User: The target is a bacterial Holliday junction resolvase: MTHSEIVKISAKWLKKHNKNILVPNCPTVLSEFSSATVTGEIPDIIGFCSWASVLIEVKTSRSDFLADKKKKFRKNCELGVGEFRYFCCTENLISVRELPSNWGLLYLIDDKIEIIQKAVKQTANLNCERTLLLSLIRRNEITTK

The starting minibinder is: NELREEVEKMQKEIGEASMKIEDEEEFEKFQKAAEEIMEEYNVAQTEEEMKEVLKKLKELYDRIEKYLEEEANQ

The two are predicted to dock like this:
């Protein structure tokens, strides 16, 4: 299953209203949003609700996962977006013991997202999140003209 | 439109260049400068305000690239 296919499934899962109390339900979800941040982070999926933001980073290889851990916005976690942060991968690609502090873990099993580890809320770069939302709004204004 | 696309492109290029900065103090200085410009982006309402944001982003990008060149030559 490709990175893009997993992103699609995960974004739909994050948006849908359900009993998913371990990950906030997010009515607004951006996936593979082309606008980068000035920190260098390009979120695979970021969702927003009235009280939180949720980042889902899709990993399809162990080398991609290990490279992610070296990024500046992972080392200095307050530069990153998402107050709740999850890696999403196929079963067993990433184990719970490998997770950075406060990160959760999602597995895609038979086209379904399974919560393996709950994320703990952490401080996010709120100005960066606001910029992402404003970029979305401006893009839509251009589209509707 | 073209102006919005240029601003978003400059955000991406600044982010990519900033990840190459090895000195943490220099990284923080450039990130603070970027954040100040992005606060102007967040409140910009006119084409002229967006042009000023773009100008500042291009200048910052040039400063980061010059820093990276000097760092590499040492």
């Amino acid at each position: 299953m490709t990175h893009s296919e997993i992103v699609k499934i995960s974004a739909k899962w994050l948006k849908k209203h359900n009993k998913n109390i371990l990950v906030p339900n997010c009515p607004t979800v951006l996936s593979e949003f082309s606008s980068a941040t000035v920190t260098g982070e390009i979120p695979d999926i970021i969702g927003f609700c009235s009280w939180a933001s949720v980042l889902i980073e899709v990993k399809t290889s162990r080398s991609d996962f290990l490279a992610d851990k070296k990024k500046k916005f992972r080392k200095n976690c307050e530069l990153g977006v998402g107050e709740f942060r999850y890696f999403c991968c196929t079963e067993n690609l990433i184990s719970v013991r490998e997770l950075p502090s406060n990160w959760g873990l999602l597995y895609l099993i038979d086209d379904k997202i399974e919560i393996i580890q709950k994320a703990v809320k952490q401080t996010a770069n709120l100005n960066c999140e606001r910029t992402l939302l404003l970029s979305l709004i401006r893009r839509n204004e251009i589209t509707t003209k | 439109n073209e102006l919005r696309e240029e601003v978003e492109k400059m955000q991406k290029e600044i982010g990519e260049a900033s990840m190459k900065i090895e000195d943490e103090e220099e990284f923080e200085k450039f990130q603070k400068a970027a954040e100040e410009i992005m606060e102007e982006y967040n409140v910009a309402q006119t084409e002229e305000e967006m042009k000023e944001v773009l100008k500042k982003l291009k200048e910052l990008y040039d400063r980061i690239e010059k820093y990276l060149e000097e760092e590499a030559n040492q």

Where do they meet?

Reply: Two binder helices and adjoining loops cover the target's loop around Val38, its Lys72 patch and its helix from Asn127 to Arg139. All structures and binding effects here are computed and would need experiments to confirm them.

User: What does the binder mutation p.Arg4Tyr do?

Reply: It outperforms the start in silico and becomes the baseline, the design to beat. Arg4, in the first helix, lies against target Arg138 and Arg139. Tyrosine keeps the Arg138 contact without a positive charge, which probably relieves repulsion.

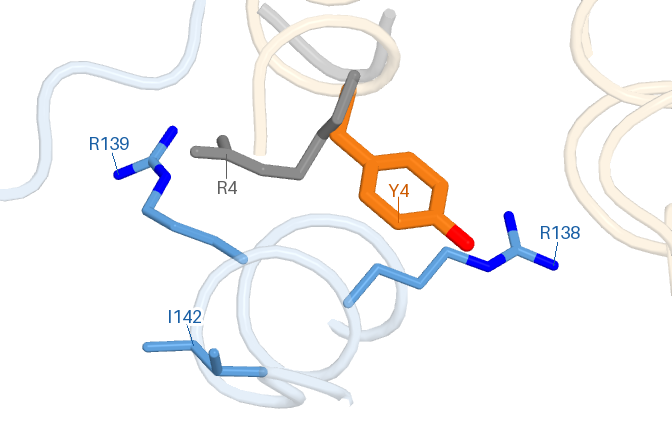
Position 4 with p.Arg4Tyr near target Arg138, Arg139 and Ile142, with the old side chain gray, the new orange and the target blue. Only one of the repeated predictions is pictured each time, with dashes for its possible hydrogen bonds; only those that persist from model to model count as bonds in the text.

User: What about p.Ile14Val, p.Glu39Asp and p.Ala44Glu?

Reply: This step underperforms badly in silico and is dropped. In the baseline, Ile14 touches target Val38, Glu39 grazes target Asn127, and the backbone of loop residue Ala44 hydrogen-bonds to target Arg138. The variant has no reliable pose, so the cause is unclear.

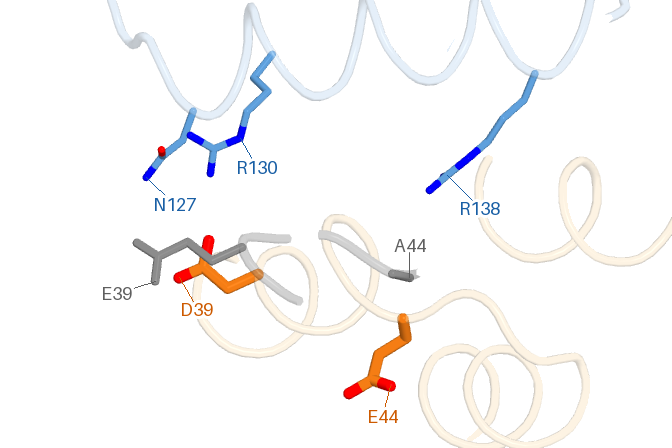
The mutations p.Glu39Asp and p.Ala44Glu near target Asn127, Arg130 and Arg138.

User: And p.Glu8Gln, p.Lys12Leu and p.Met19Gln, all in the first helix?

Reply: They perform about level with the baseline, which stays. Gln8 trades a salt bridge to target Arg139 for hydrogen bonds to that residue and the target's Ser34 backbone. Leu12 adds target Ile42 to its Ala36 contact. Methionine at 19 rests on target Lys71, Lys72 and Phe73; glutamine leaves Lys71 but bonds to the Thr39 and Lys72 backbones. Gains and losses may cancel.

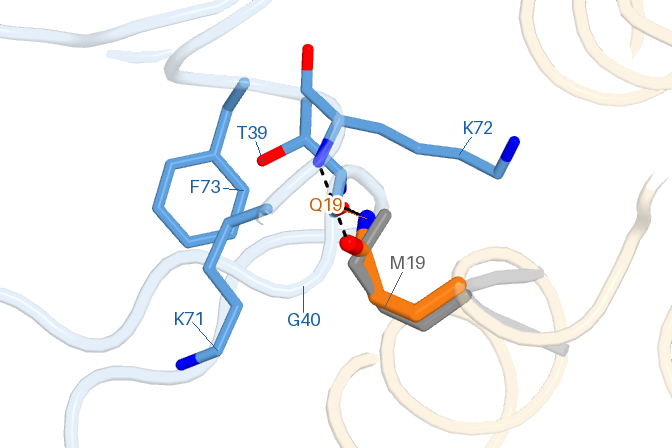
The mutation p.Met19Gln beside target Thr39, Gly40 and Lys71 to Phe73.

User: How does p.Ile21Pro fare?

Reply: It underperforms severely in silico, yields no dependable pose and is discarded. Ile21, in the loop between the binder's helices, makes a backbone hydrogen bond to target Lys72. Proline lacks an amide hydrogen and restricts the backbone, either of which could disturb this loop.

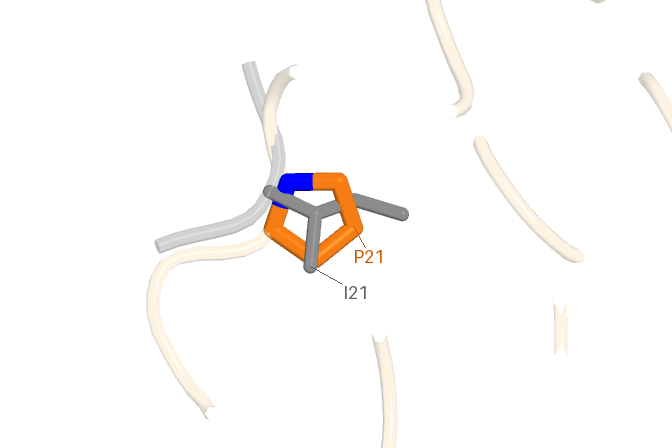
The p.Ile21Pro variant laid onto the earlier pose, with no target residue close enough to draw.

User: What happens with p.Gln11Ser, p.Gln31Tyr and p.Glu35Met?

Reply: The result is essentially a tie, so the baseline stands. Position 11 leaves target Val38 and hydrogen-bonds to the Ala36 backbone. In the second helix, Tyr31 gives up glutamine's bond to the target's Val38 backbone, instead touching Leu79 and bonding to Asn125. Met35 reaches target Cys128, where glutamate only skims Leu79.

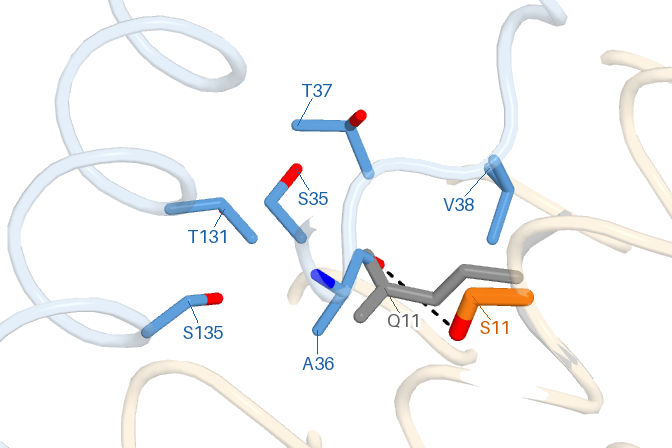
The mutation p.Gln11Ser near target Ser35 to Val38, Thr131 and Ser135.

User: What about p.Met19Gln with p.Glu35Leu?

Reply: The pair outperforms the baseline by a wide margin in silico and replaces it. Gln19 again bonds to the target's Thr39 and Lys72 backbones, which methionine's side chain cannot do. Leu35 settles against target Asn127 and bonds to it through its own backbone, while binder Glu39 and Asn42 also gain bonds to Asn127. Better anchoring at both patches may explain the gain, though neither mutation is tested alone.

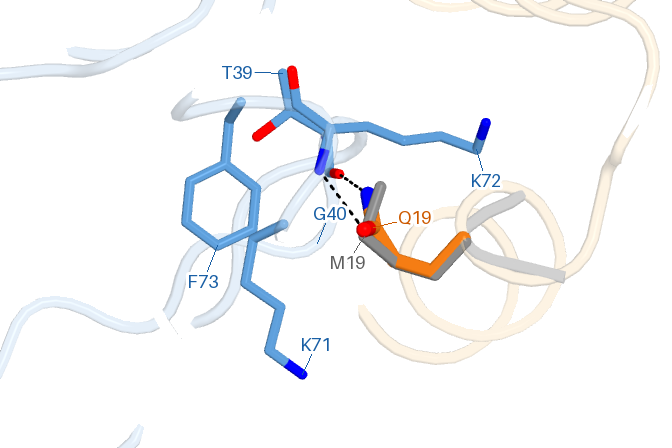
The mutation p.Met19Gln with target Thr39, Gly40 and Lys71 to Phe73.

User: And p.Phe27Tyr?

Reply: In silico it underperforms, so Phe27 stays. Either ring, in the second helix, lies against target Lys72 and Leu79, and the added hydroxyl finds no bonding partner there. Elsewhere, binder Ile14 loses target Val38 and binder Leu35 loses target Asn127, suggesting an indirect cost.

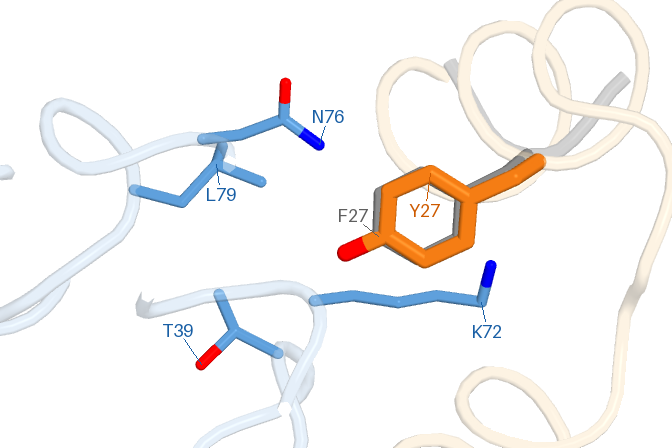
The mutation p.Phe27Tyr among target Thr39, Lys72, Asn76 and Leu79.

User: What does p.Glu8Ser do?

Reply: It also underperforms in silico and is set aside. Serine still touches target Arg139 but cannot form glutamate's salt bridge. Binder Glu5 takes over that pairing, apparently without making up the loss, and binder Tyr41 loses its hydrogen bond to target Ser135.

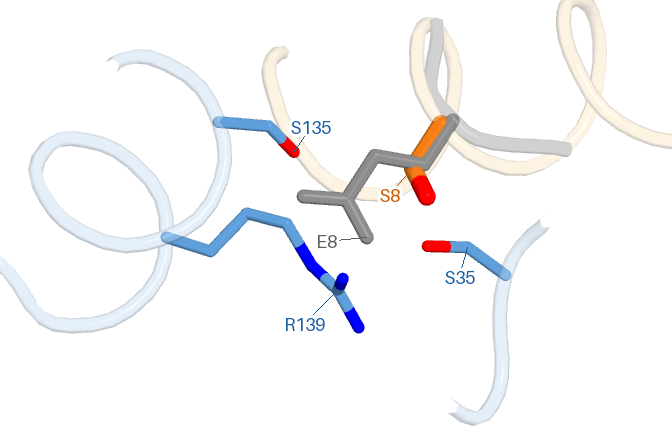
The mutation p.Glu8Ser near target Ser35, Ser135 and Arg139.

User: How about p.Gln11Leu and p.Glu39Asp?

Reply: Performance is roughly unchanged, and neither is kept. Leucine touches target Val38 as glutamine does, and the shorter Asp39 still hydrogen-bonds to target Asn127. Binder Met38 gains contact with Asn127 as binder Leu35 and Asn42 lose contacts with it, perhaps an even trade.

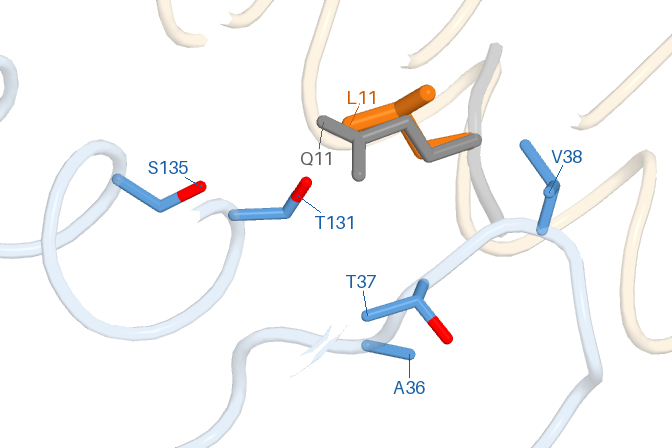
The mutation p.Gln11Leu near target Ala36 to Val38, Thr131 and Ser135.

User: And p.Glu8Gln, p.Glu28Asn and p.Asn42Asp?

Reply: These underperform heavily in silico and are dropped. Gln8 swaps the salt bridge for a hydrogen bond to target Ser135, and Asn28 loses a marginal contact with target Asn76. At the end of the second helix, Asp42 keeps the bond to target Thr131 but loses those to Asn127. Aspartate lacks asparagine's side-chain hydrogen donor, which may contribute.

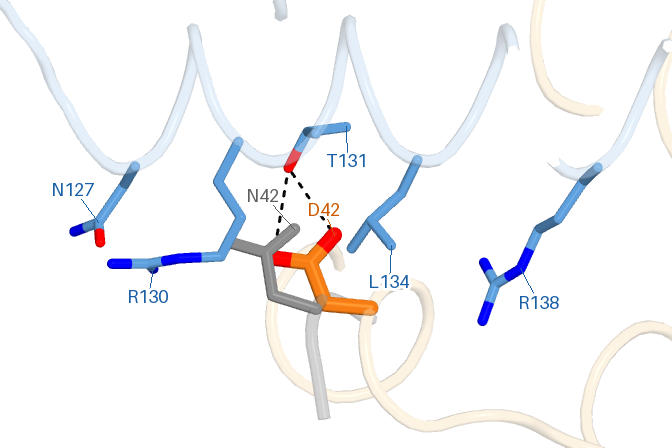
The mutation p.Asn42Asp near target Asn127, Arg130, Thr131, Leu134 and Arg138.

User: What about p.Gln31Ser, p.Leu35Gln and p.Asn42Ser?

Reply: The step underperforms drastically in silico, without a credible pose, and the baseline holds. The original residues line the second helix, with Gln31 bonding to target Val38, Leu35 to Asn127, and Asn42 to Asn127 and Thr131. The serines may fall short of those partners, and glutamine makes position 35 polar.

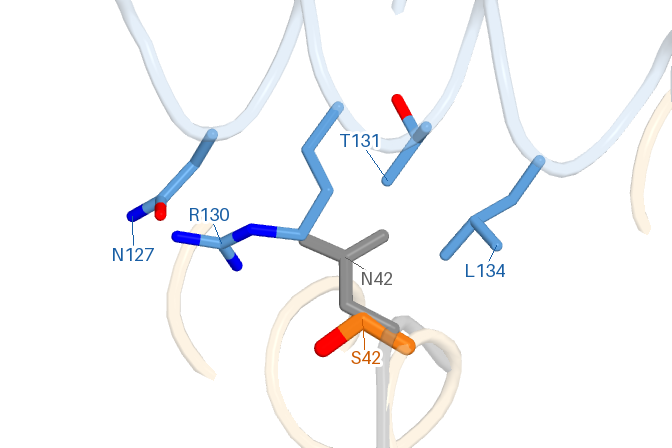
The mutation p.Asn42Ser near target Asn127, Arg130, Thr131 and Leu134.

User: How do p.Ser18Phe and p.Ala34Tyr fare?

Reply: They underperform sharply in silico and are discarded. Ser18 brushes target Val38 and Lys72, while Ala34 sits against Val38. No trustworthy pose emerges, but aromatic rings from both helices plausibly crowd that target loop.

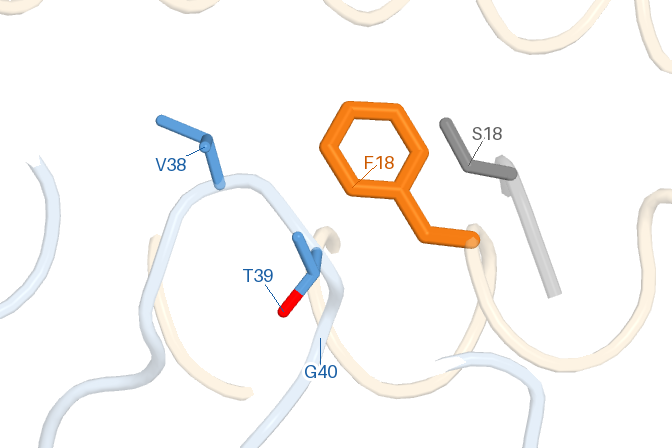
The mutation p.Ser18Phe beside target Val38, Thr39 and Gly40.

User: And p.Glu8Ile, p.Glu28Ser and p.Asn42Leu?

Reply: This set underperforms in silico, leaving the baseline in place. Ile8 touches target Ser135 and Arg139 without a salt bridge, and Ser28 makes no lasting contact. Leu42 lies against target Arg130 and Thr131, but asparagine's hydrogen bonds are gone. Nonpolar contact seems a poor substitute here, although the mutations cannot be separated.

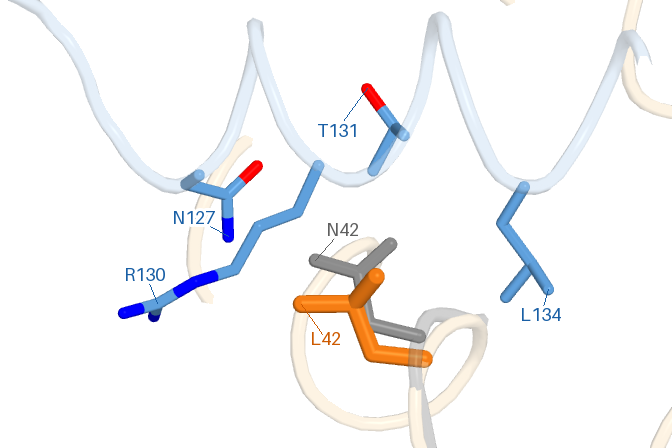
The mutation p.Asn42Leu near target Asn127, Arg130, Thr131 and Leu134.

User: What happens with p.Gln19Phe and p.Leu35Met?

Reply: The pair greatly underperforms in silico and is not kept. Phenylalanine cannot reproduce Gln19's bonds to the target's Thr39 and Lys72 backbones, and methionine changes the shape facing target Asn127. The pose is too uncertain to show which matters, though methionine at 35 appears earlier in a step that ties.

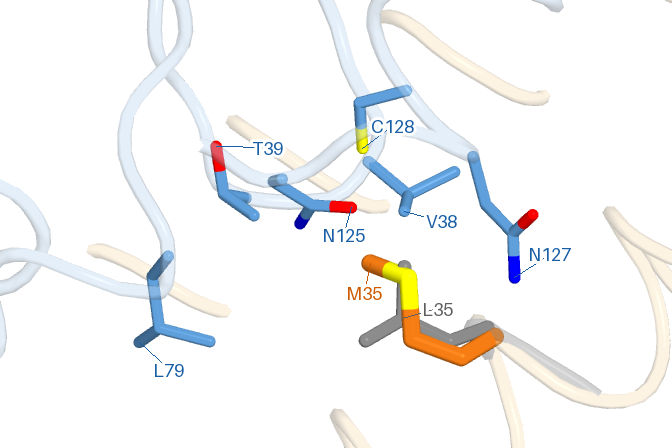
The mutation p.Leu35Met among target Val38, Thr39, Leu79, Asn125, Asn127 and Cys128.

User: What about p.Gln31Tyr with p.Ala34Glu?

Reply: They underperform by a large margin in silico and are dropped. Tyr31 touches target Val38, Thr39 and Leu79 but loses the backbone bond, while Glu34 puts a charge against nonpolar Val38. The binder shifts, and its Gln11 and Ile14 leave Val38. Since Tyr31 also appears in a tie, Glu34 is the likelier cause, though unproven.

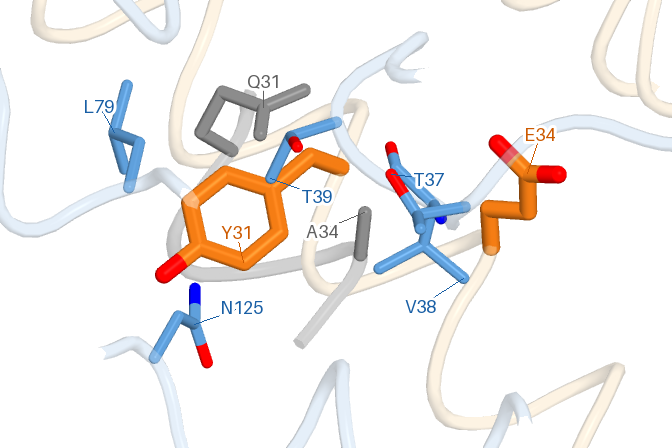
The mutations p.Gln31Tyr and p.Ala34Glu near target Thr37 to Thr39, Leu79 and Asn125.

User: And p.Gln11Ser, p.Ser18Leu and p.Phe27Tyr?

Reply: Together they outperform the baseline in silico and are carried forward. Ser11 exchanges contact with target Val38 for a bond to the Ala36 backbone, and binder Glu8 gains contact with target Ser35 and Ala36. Leu18, like serine, only grazes the target, and Tyr27 keeps target Lys72 but leaves Leu79. Because Tyr27 underperforms alone, the benefit probably comes from its companions or the combination.

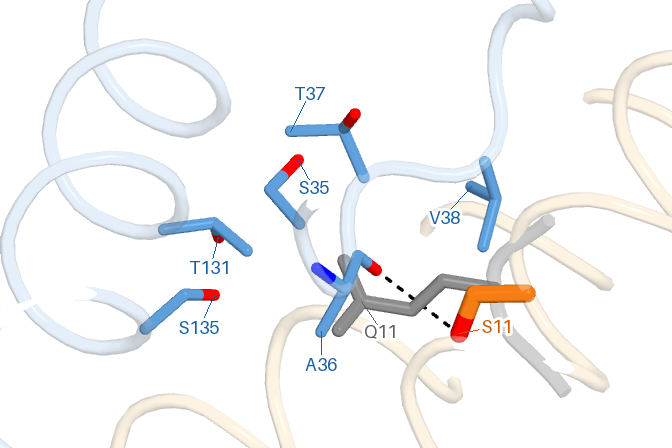
The mutation p.Gln11Ser with target Ser35 to Val38, Thr131 and Ser135.

User: How about p.Ser11Met, p.Glu39Asp and p.Asn42Asp?

Reply: In silico they underperform substantially and are discarded. Met11 touches target Ala36 and Val38 but loses serine's backbone bond. Asp39 now scarcely reaches target Asn127, while Asp42 retains the bond to target Thr131. Binder Tyr41 also loses its bond to target Ser135. The lost hydrogen bonds may account for the decline.

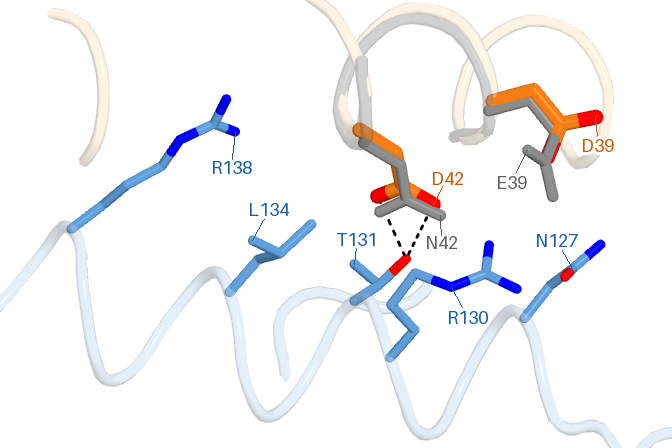
The mutations p.Asn42Asp and p.Glu39Asp near target Asn127, Arg130, Thr131, Leu134 and Arg138.

User: Which design is best overall?

Reply: The one with p.Arg4Tyr, p.Gln11Ser, p.Ser18Leu, p.Met19Gln, p.Phe27Tyr and p.Glu35Leu. It far outperforms the start in silico, with a confidently predicted interface.

Its sequence is: NELYEEVEKMSKEIGEALQKIEDEEEYEKFQKAALEIMEEYNVAQTEEEMKEVLKKLKELYDRIEKYLEEEANQ

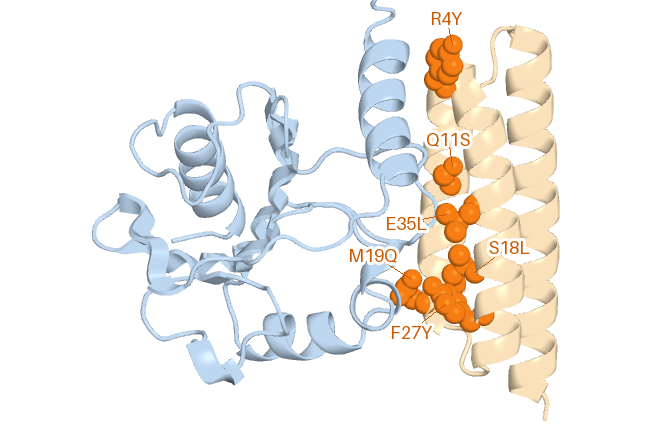
The final complex, with the target pale blue, the binder pale orange and side chains that differ from the start as orange spheres.

User: What does this target want from a binder?

Reply: Near target Arg138 and Arg139, the predictions favor uncharged tyrosine over arginine at binder position 4, and glutamate at 8 for the salt bridge. Each preference rests on a single mutation.

Mostly from combined steps, they favor polar side chains that bond to exposed target backbone: Ser11 to Ala36, Gln19 to Thr39 and Lys72, and Gln31 to Val38. Binder Ala34, Leu35 and Met38 supply nonpolar contact around target Val38. Along the target helix, binder Glu39, Tyr41 and Asn42 hydrogen-bond to Asn127, Ser135 and Thr131 respectively, and the backbones of binder Tyr41 and Ala44 hold Arg138.

The predictions disfavor proline at binder position 21, whose backbone holds target Lys72, and tyrosine at 27 as a lone change. More tentatively, they argue against bulk or charge at 34, phenylalanine at 18 or 19, and replacing Asn42.